Substitutions in a Minibinder Against a Bacterial RNA Methyltransferase

The target is a bacterial RNA methyltransferase, or possibly one domain of it: MQIESLQNQKIKNLLKLQEKSRERKNQGLFIVEGTQENELAINGGYEAVEVYICEDIYEANIKFGNPRRFEITRAIFEKIAYRKSTGGVIGVYKTKSSNLEDLNLPENPLVVVLEAVEKPGNLGAVLRTGDGAKVDAVIVCDETVDFFNPNVIRSSVGTLFTNNIASASKEAVLEFFTERNVQIVSTFLRDETISLYEANFTSGSAIILGTEATGLSDFWADNSDVLIKIPMLGFVDSLNVSNAAAICVYEAVRQRQ

The starting design is a helical minibinder of 92 residues: DRRYYEIARDLYRRLEEEMAEGFELYREYAPFFRYFAELLADAENPRLKLIHSALRKAFAVASGGGTEEEYRRIAGQLHRRLRNYIAAYEAQ

Modelled complex:
Amino acid sequence: MQIESLQNQKIKNLLKLQEKSRERKNQGLFIVEGTQENELAINGGYEAVEVYICEDIYEANIKFGNPRRFEITRAIFEKIAYRKSTGGVIGVYKTKSSNLEDLNLPENPLVVVLEAVEKPGNLGAVLRTGDGAKVDAVIVCDETVDFFNPNVIRSSVGTLFTNNIASASKEAVLEFFTERNVQIVSTFLRDETISLYEANFTSGSAIILGTEATGLSDFWADNSDVLIKIPMLGFVDSLNVSNAAAICVYEAVRQRQ
Amino acid sequence: DRRYYEIARDLYRRLEEEMAEGFELYREYAPFFRYFAELLADAENPRLKLIHSALRKAFAVASGGGTEEEYRRIAGQLHRRLRNYIAAYEAQ
């Protein structure tokens, strides 16, 4: 089926799914732009319900299964696409739940936890780090987080779909790790804080990070087994959360080799 | 210092014995936690400060301030903090 008009209801719905978290939630759908991102979503077990192909651009052979397929003109594709170089393909997928109970962690897991997400780009960057380090999960302490925001997918380069993800209240996350005897390591400054490089990550560890604006709440400082800092040697007293996560995670990777 | 390390090893061993027996008699451990908290009260090491904080919480719960479930959580936290300190000391 070929779509030649921006007034088509299917195209209008793609724009809604692109722009509005409420529409993604109400429809249980999200969009994926790009060849690699769509391949990762399929390999991650997500179900494609529709696929929009610009034949002038599309050169891949992604195995979508049996979605409804639509051909769109280059003009329409360029209207929808975030960065006009994304492979001529847009998939529409069913969302999945992100419950803590669905995580199947190994005995000595390495997990990243964000108390909150200020910017979708930071979450995507943390997911990219999580993929590279093969962390066992990325968890957000915000029950309303929208993992399927196109900006998260794009900034993760599709590695949202290669991570085990979950969201829950901070209390539920604390209990989840306490029940599993996983040490809780928080980035927080107190008298008892040690350098990141003095912490031991060879056993099961959940690394908890807050935002640059507010840092972690006292809830995490009071309930952590270890408080760490990244030594700051210059003018700034903090790093972007995604950079801090990468530094902490890869210290853990270094210790576990 | 070695004195604090020996205190931490003794506390760790005793805590593991309690964990193996179960937590039904946790209130009987209040004097034990107070004793160890006093031994570590002046420690400067960051890891020992975290152990001391957990000991004070364990004492508060065992002495009548909390439930068995709260105690299980604090005992687990104390156990993990002790493990961290002991491992760091032995690696020097």

The site on the target spans helical residues (L174, E175, T178, E198, D222 and N223), strand residues (Q183 and V226) and loop residues (N181, V182, D191, E192, I194, S203, S224 and D225). It is largely polar and rich in acidic side chains, with a few hydrophobic ones among them.

All structures here, and all verdicts on whether a change strengthens or weakens binding, come from computation and not from measurement. Each mutant is made from the best design so far, called the incumbent, and is compared with it.

What does Q77M, in helix 4 of the binder, do to the starting design? Predicted binding is stronger, and the mutant becomes the incumbent. The starting design cannot be placed reliably on the target, so Q77 has no contacts to compare, whereas M77 rests against the target's N223. Methionine is flexible and nonpolar, and it may help the helix settle by molding itself to the surface there.

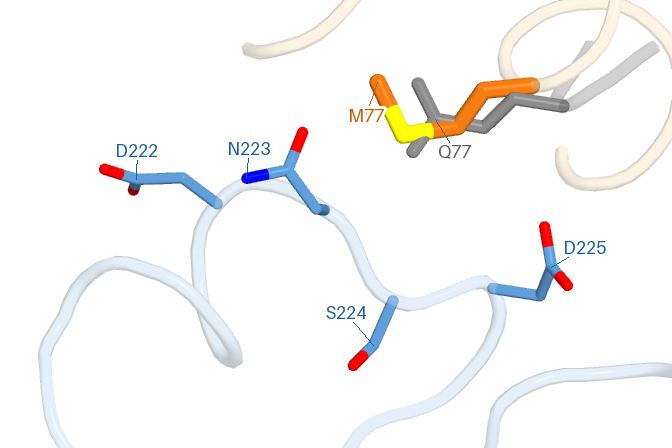
Close-up of Q77M, with the old side chain in gray, the new one in orange and target residues D222, N223, S224 and D225 in blue. Each close-up shows one of several predicted models, with close polar atoms joined by dashes; the text goes by what most predictions agree on, which may be fewer bonds.

How does K57R, which exchanges one positive side chain for another in helix 3, compare? It gives stronger predicted binding and is carried forward. K57 lies against the target's D222, forms a salt bridge with it and donates a hydrogen bond to its backbone. R57 keeps only the backbone hydrogen bond. Arginine offers more hydrogen-bonding geometries than lysine, but the contacts in this mutant do not explain the gain.

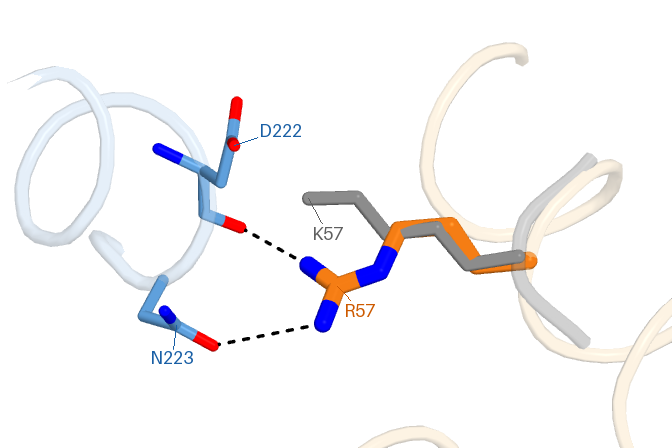
The K57R substitution beside target residues D222 and N223.

What happens when R73M replaces a charged side chain in helix 4 with a nonpolar one? Predicted binding grows stronger, so M73 stays. R73 makes a hydrogen bond to the target's N223, while M73 sits instead against the target's L174 and T178. Farther along the helix, the binder's R80 gains a hydrogen bond to the target's N181. Leucine and the methyl group of threonine are natural partners for methionine, so this nonpolar contact, perhaps helped by the new bond from R80, seems worth more than the bond given up.

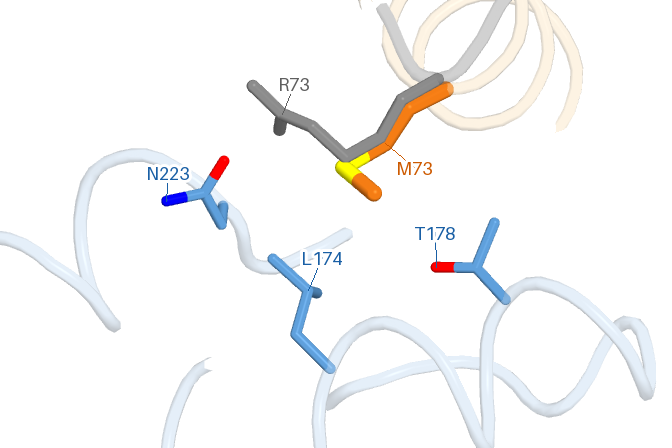
R73M shown with L174, T178 and N223 of the target.

What is the effect of L50N in helix 3? Predicted binding is far weaker, and the incumbent keeps its leucine. L50 leans on the target's E192, but with asparagine in its place the binder has no dependable position on the target. Although glutamate ends in a charge, its stem is hydrocarbon and can support a leucine. The smaller, polar asparagine is probably a poor replacement for that contact.

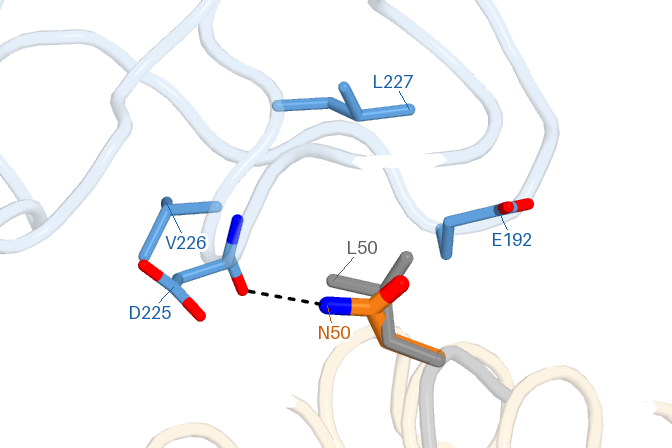
L50N with target residues E192, D225, V226 and L227.

How does the binder fare with P46Y, one turn earlier in helix 3? The mutant has much weaker predicted binding and is dropped. P46 nestles against E192 and I194 in a loop of the target, whereas the tyrosine mutant yields no trustworthy model of the complex. Proline is compact and restricts the backbone. The large aromatic ring may not fit beside the loop, or the helix may depend on proline for its local shape; this mutant cannot separate the two.

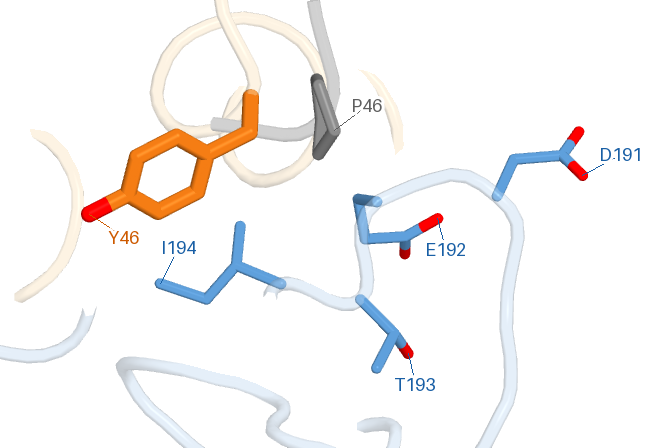
P46Y next to target residues D191, E192, T193 and I194.

Does K49R, also in helix 3, change anything? It makes predicted binding weaker, so K49 remains. Lysine and arginine both merely graze the target's D191 and E192, and both bring a positive charge to this acidic pair. With the contacts essentially the same, they offer no explanation for the loss.

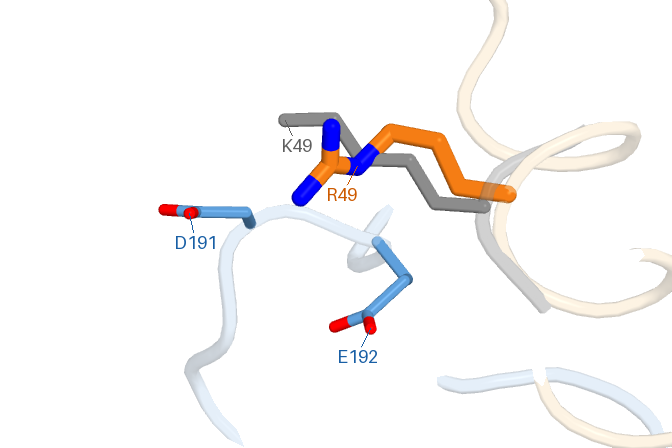
K49R alongside the target's D191 and E192.

What follows from R83Q in helix 4? Weaker binding is predicted, and the incumbent stands. R83 only brushes the target's N181, and Q83 makes no consistent contact with the target. The binder's R80 also loses its hydrogen bond to N181. R83 may therefore matter indirectly, by helping to position its neighbor or by adding positive charge near an acidic surface.

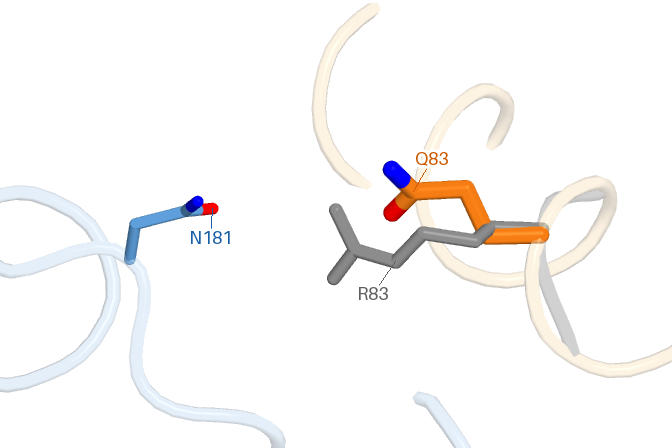
R83Q and target residue N181.

What does an aromatic ring do at binder position 77, in M77F? Predicted binding becomes far weaker, and methionine is retained. M77 lies against the target's N223, but the phenylalanine mutant cannot be placed on the target with any confidence. Both side chains are hydrophobic, so shape is the likelier cause: a broad, rigid ring may not fit where a slender, flexible chain does.

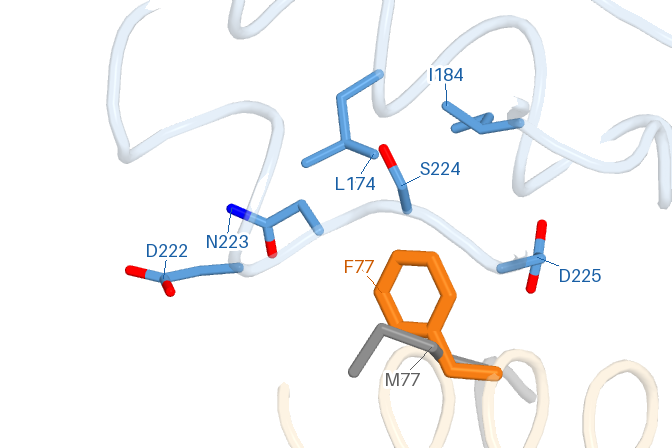
M77F among target residues L174, I184, D222, N223, S224 and D225.

How does E69H, earlier in helix 4, turn out? Predicted binding is stronger, and this mutant takes over as the incumbent. E69 has no lasting contact with the target, while H69 lightly touches the target's E175. The binder's M73 now rests against E175 as well. Removing a negative charge near that glutamate plausibly eases repulsion and lets this part of the helix sit more snugly.

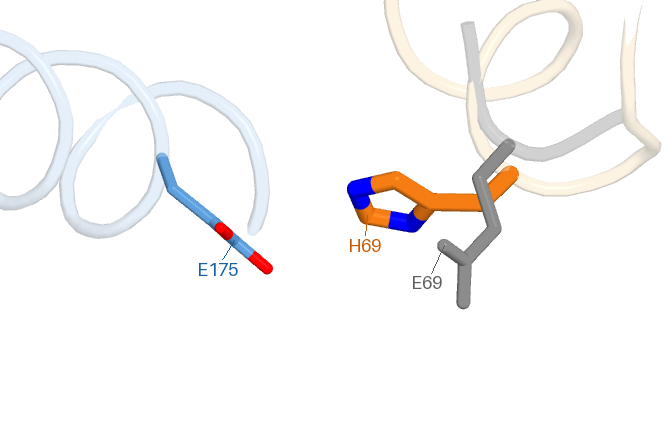
E69H shown with the target's E175.

What if the same position takes a positive charge, through H69R? The result is weaker predicted binding, so histidine stays. Where H69 only skims the target's E175, R69 forms a salt bridge with it, and the binder's R81 gains a hydrogen bond to the backbone of the target's D222. These apparent gains do not account for the outcome. One possibility is that an exposed salt bridge fails to repay the cost of shedding water and immobilizing a long side chain.

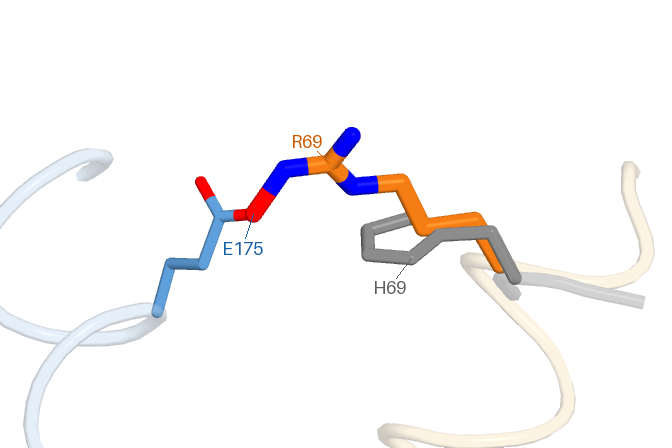
H69R beside target residue E175.

Where does R80H, in helix 4, leave the design? Its predicted binding is weaker than the incumbent's, and the substitution is set aside. R80 lies against the target's N181 and D225, with a hydrogen bond to the first and a salt bridge to the second. H80 touches and hydrogen-bonds to both and also reaches the target's V182 and Q183, while the binder's H69 settles against the target's E175. The salt bridge, however, is gone. Histidine is mostly uncharged at neutral pH, which suggests that the charge pairing with D225 counts for more than the added contacts.

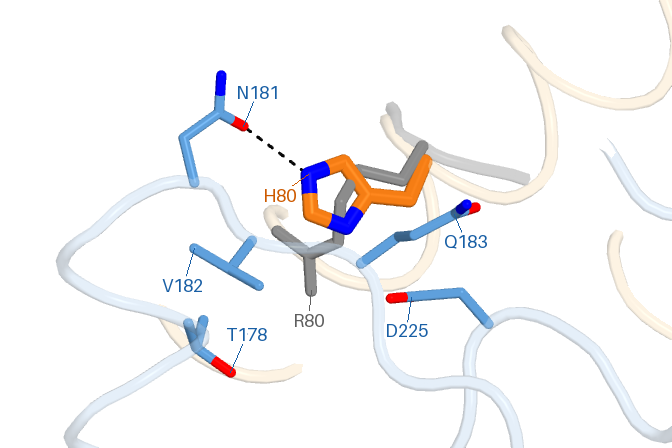
R80H with T178, N181, V182, Q183 and D225 of the target.

How does H69Y, with its larger ring, compare with the incumbent? Predicted binding comes out weaker, and H69 is kept. Tyrosine both presses against the target's E175 and hydrogen-bonds to it, where histidine makes only glancing contact. The contacts leave the loss unexplained. Taken together, arginine and tyrosine suggest that a modest side chain suits this position better than a large one that engages E175 directly.

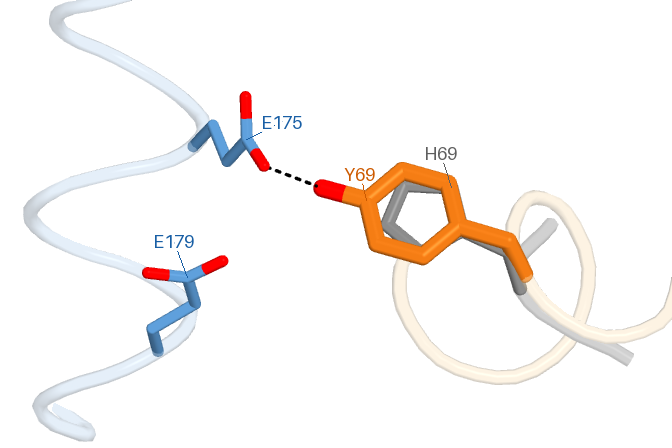
H69Y near target residues E175 and E179.

What does a neutral amide do at binder position 80, in R80Q? It leaves predicted binding far weaker, so arginine remains. Q80 hydrogen-bonds to the backbone of the target's N181 and lies against the target's Q183 and D225, but it lacks arginine's salt bridge to D225 and its packing against N181. As with histidine, the missing charge is a likely cause. Glutamine may lose more because it also lacks the hydrogen bond that histidine makes to D225.

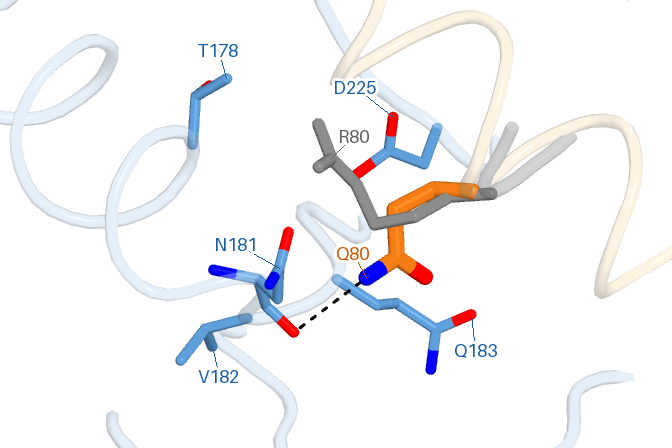
R80Q among target residues T178, N181, V182, Q183 and D225.

What comes of M77I, which puts a branched side chain in helix 4? Predicted binding is weaker, and the incumbent is unchanged. Like methionine, isoleucine rests against the target's N223, but contacts shift elsewhere. The binder's H69 settles on the target's E175 and its R81 gains a hydrogen bond to the backbone of the target's D222, while its R80 loses the hydrogen bond to the target's N181. Branching close to the backbone may alter how the helix sits, at the expense of R80.

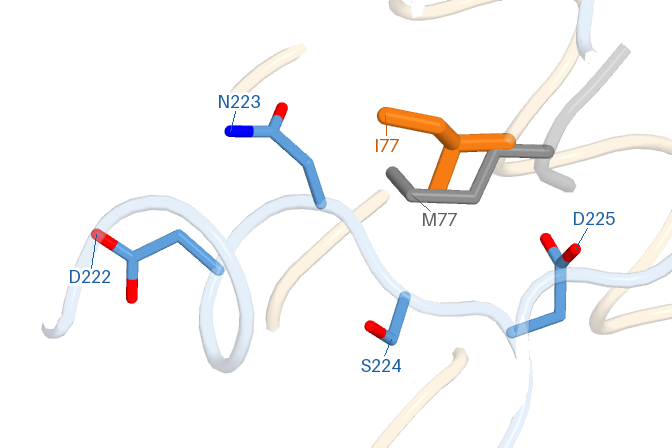
M77I with target residues D222, N223, S224 and D225.

The best design overall carries K57R/E69H/R73M/Q77M: DRRYYEIARDLYRRLEEEMAEGFELYREYAPFFRYFAELLADAENPRLKLIHSALRRAFAVASGGGTEHEYRMIAGMLHRRLRNYIAAYEAQ

Its predicted binding is far stronger than that of the starting design, and its interface is modeled with confidence.

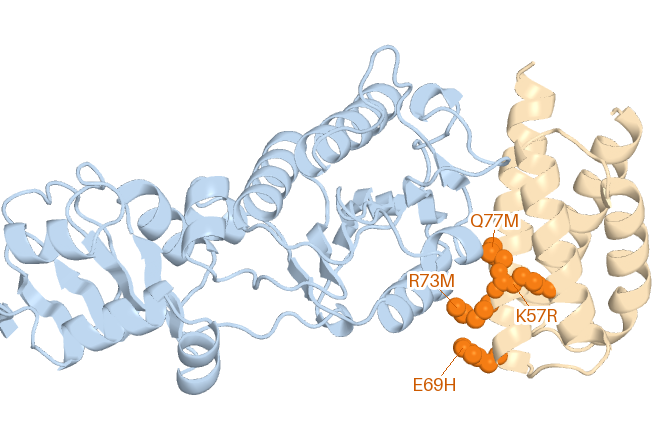
The whole final complex, with the target in pale blue, the binder in pale orange and the side chains that differ from the start as orange spheres.

Against this target, the predictions favor a binder that combines well-fitted nonpolar side chains with arginines on helices 3 and 4. On helix 4, they favor methionine at 73, against the target's L174, E175 and T178, and a flexible, unbranched methionine at 77, against the target's N223. Position 80 does best with arginine, which pairs with the target's D225 and hydrogen-bonds to its N181. At the margins, histidine is preferred at 69 and arginine at 83. The binder's R81 hydrogen-bonds to the backbone of the target's S224, and its N84 to the target's Q183, although neither is tested by substitution.

On helix 3, the predictions favor compact proline at 46, against the target's E192 and I194, with lysine at 49 and leucine at 50, both against E192 in the final model. Arginine is preferred at 57, where it ends up hydrogen-bonding to the target's N223 and the backbone of its D222. The binder's R47, also untested, bonds to the backbone of the target's E198.

The changes most strongly disfavored are tyrosine at binder position 46, phenylalanine at 77, and a neutral amide in place of L50 or R80. Isoleucine at 77, histidine at 80, arginine at 49, glutamine at 83, and an acidic or large side chain at 69 are also worth avoiding. On this acidic surface, an added salt bridge or hydrogen bond does not by itself bring stronger predicted binding; the side chain's size and shape appear to matter too.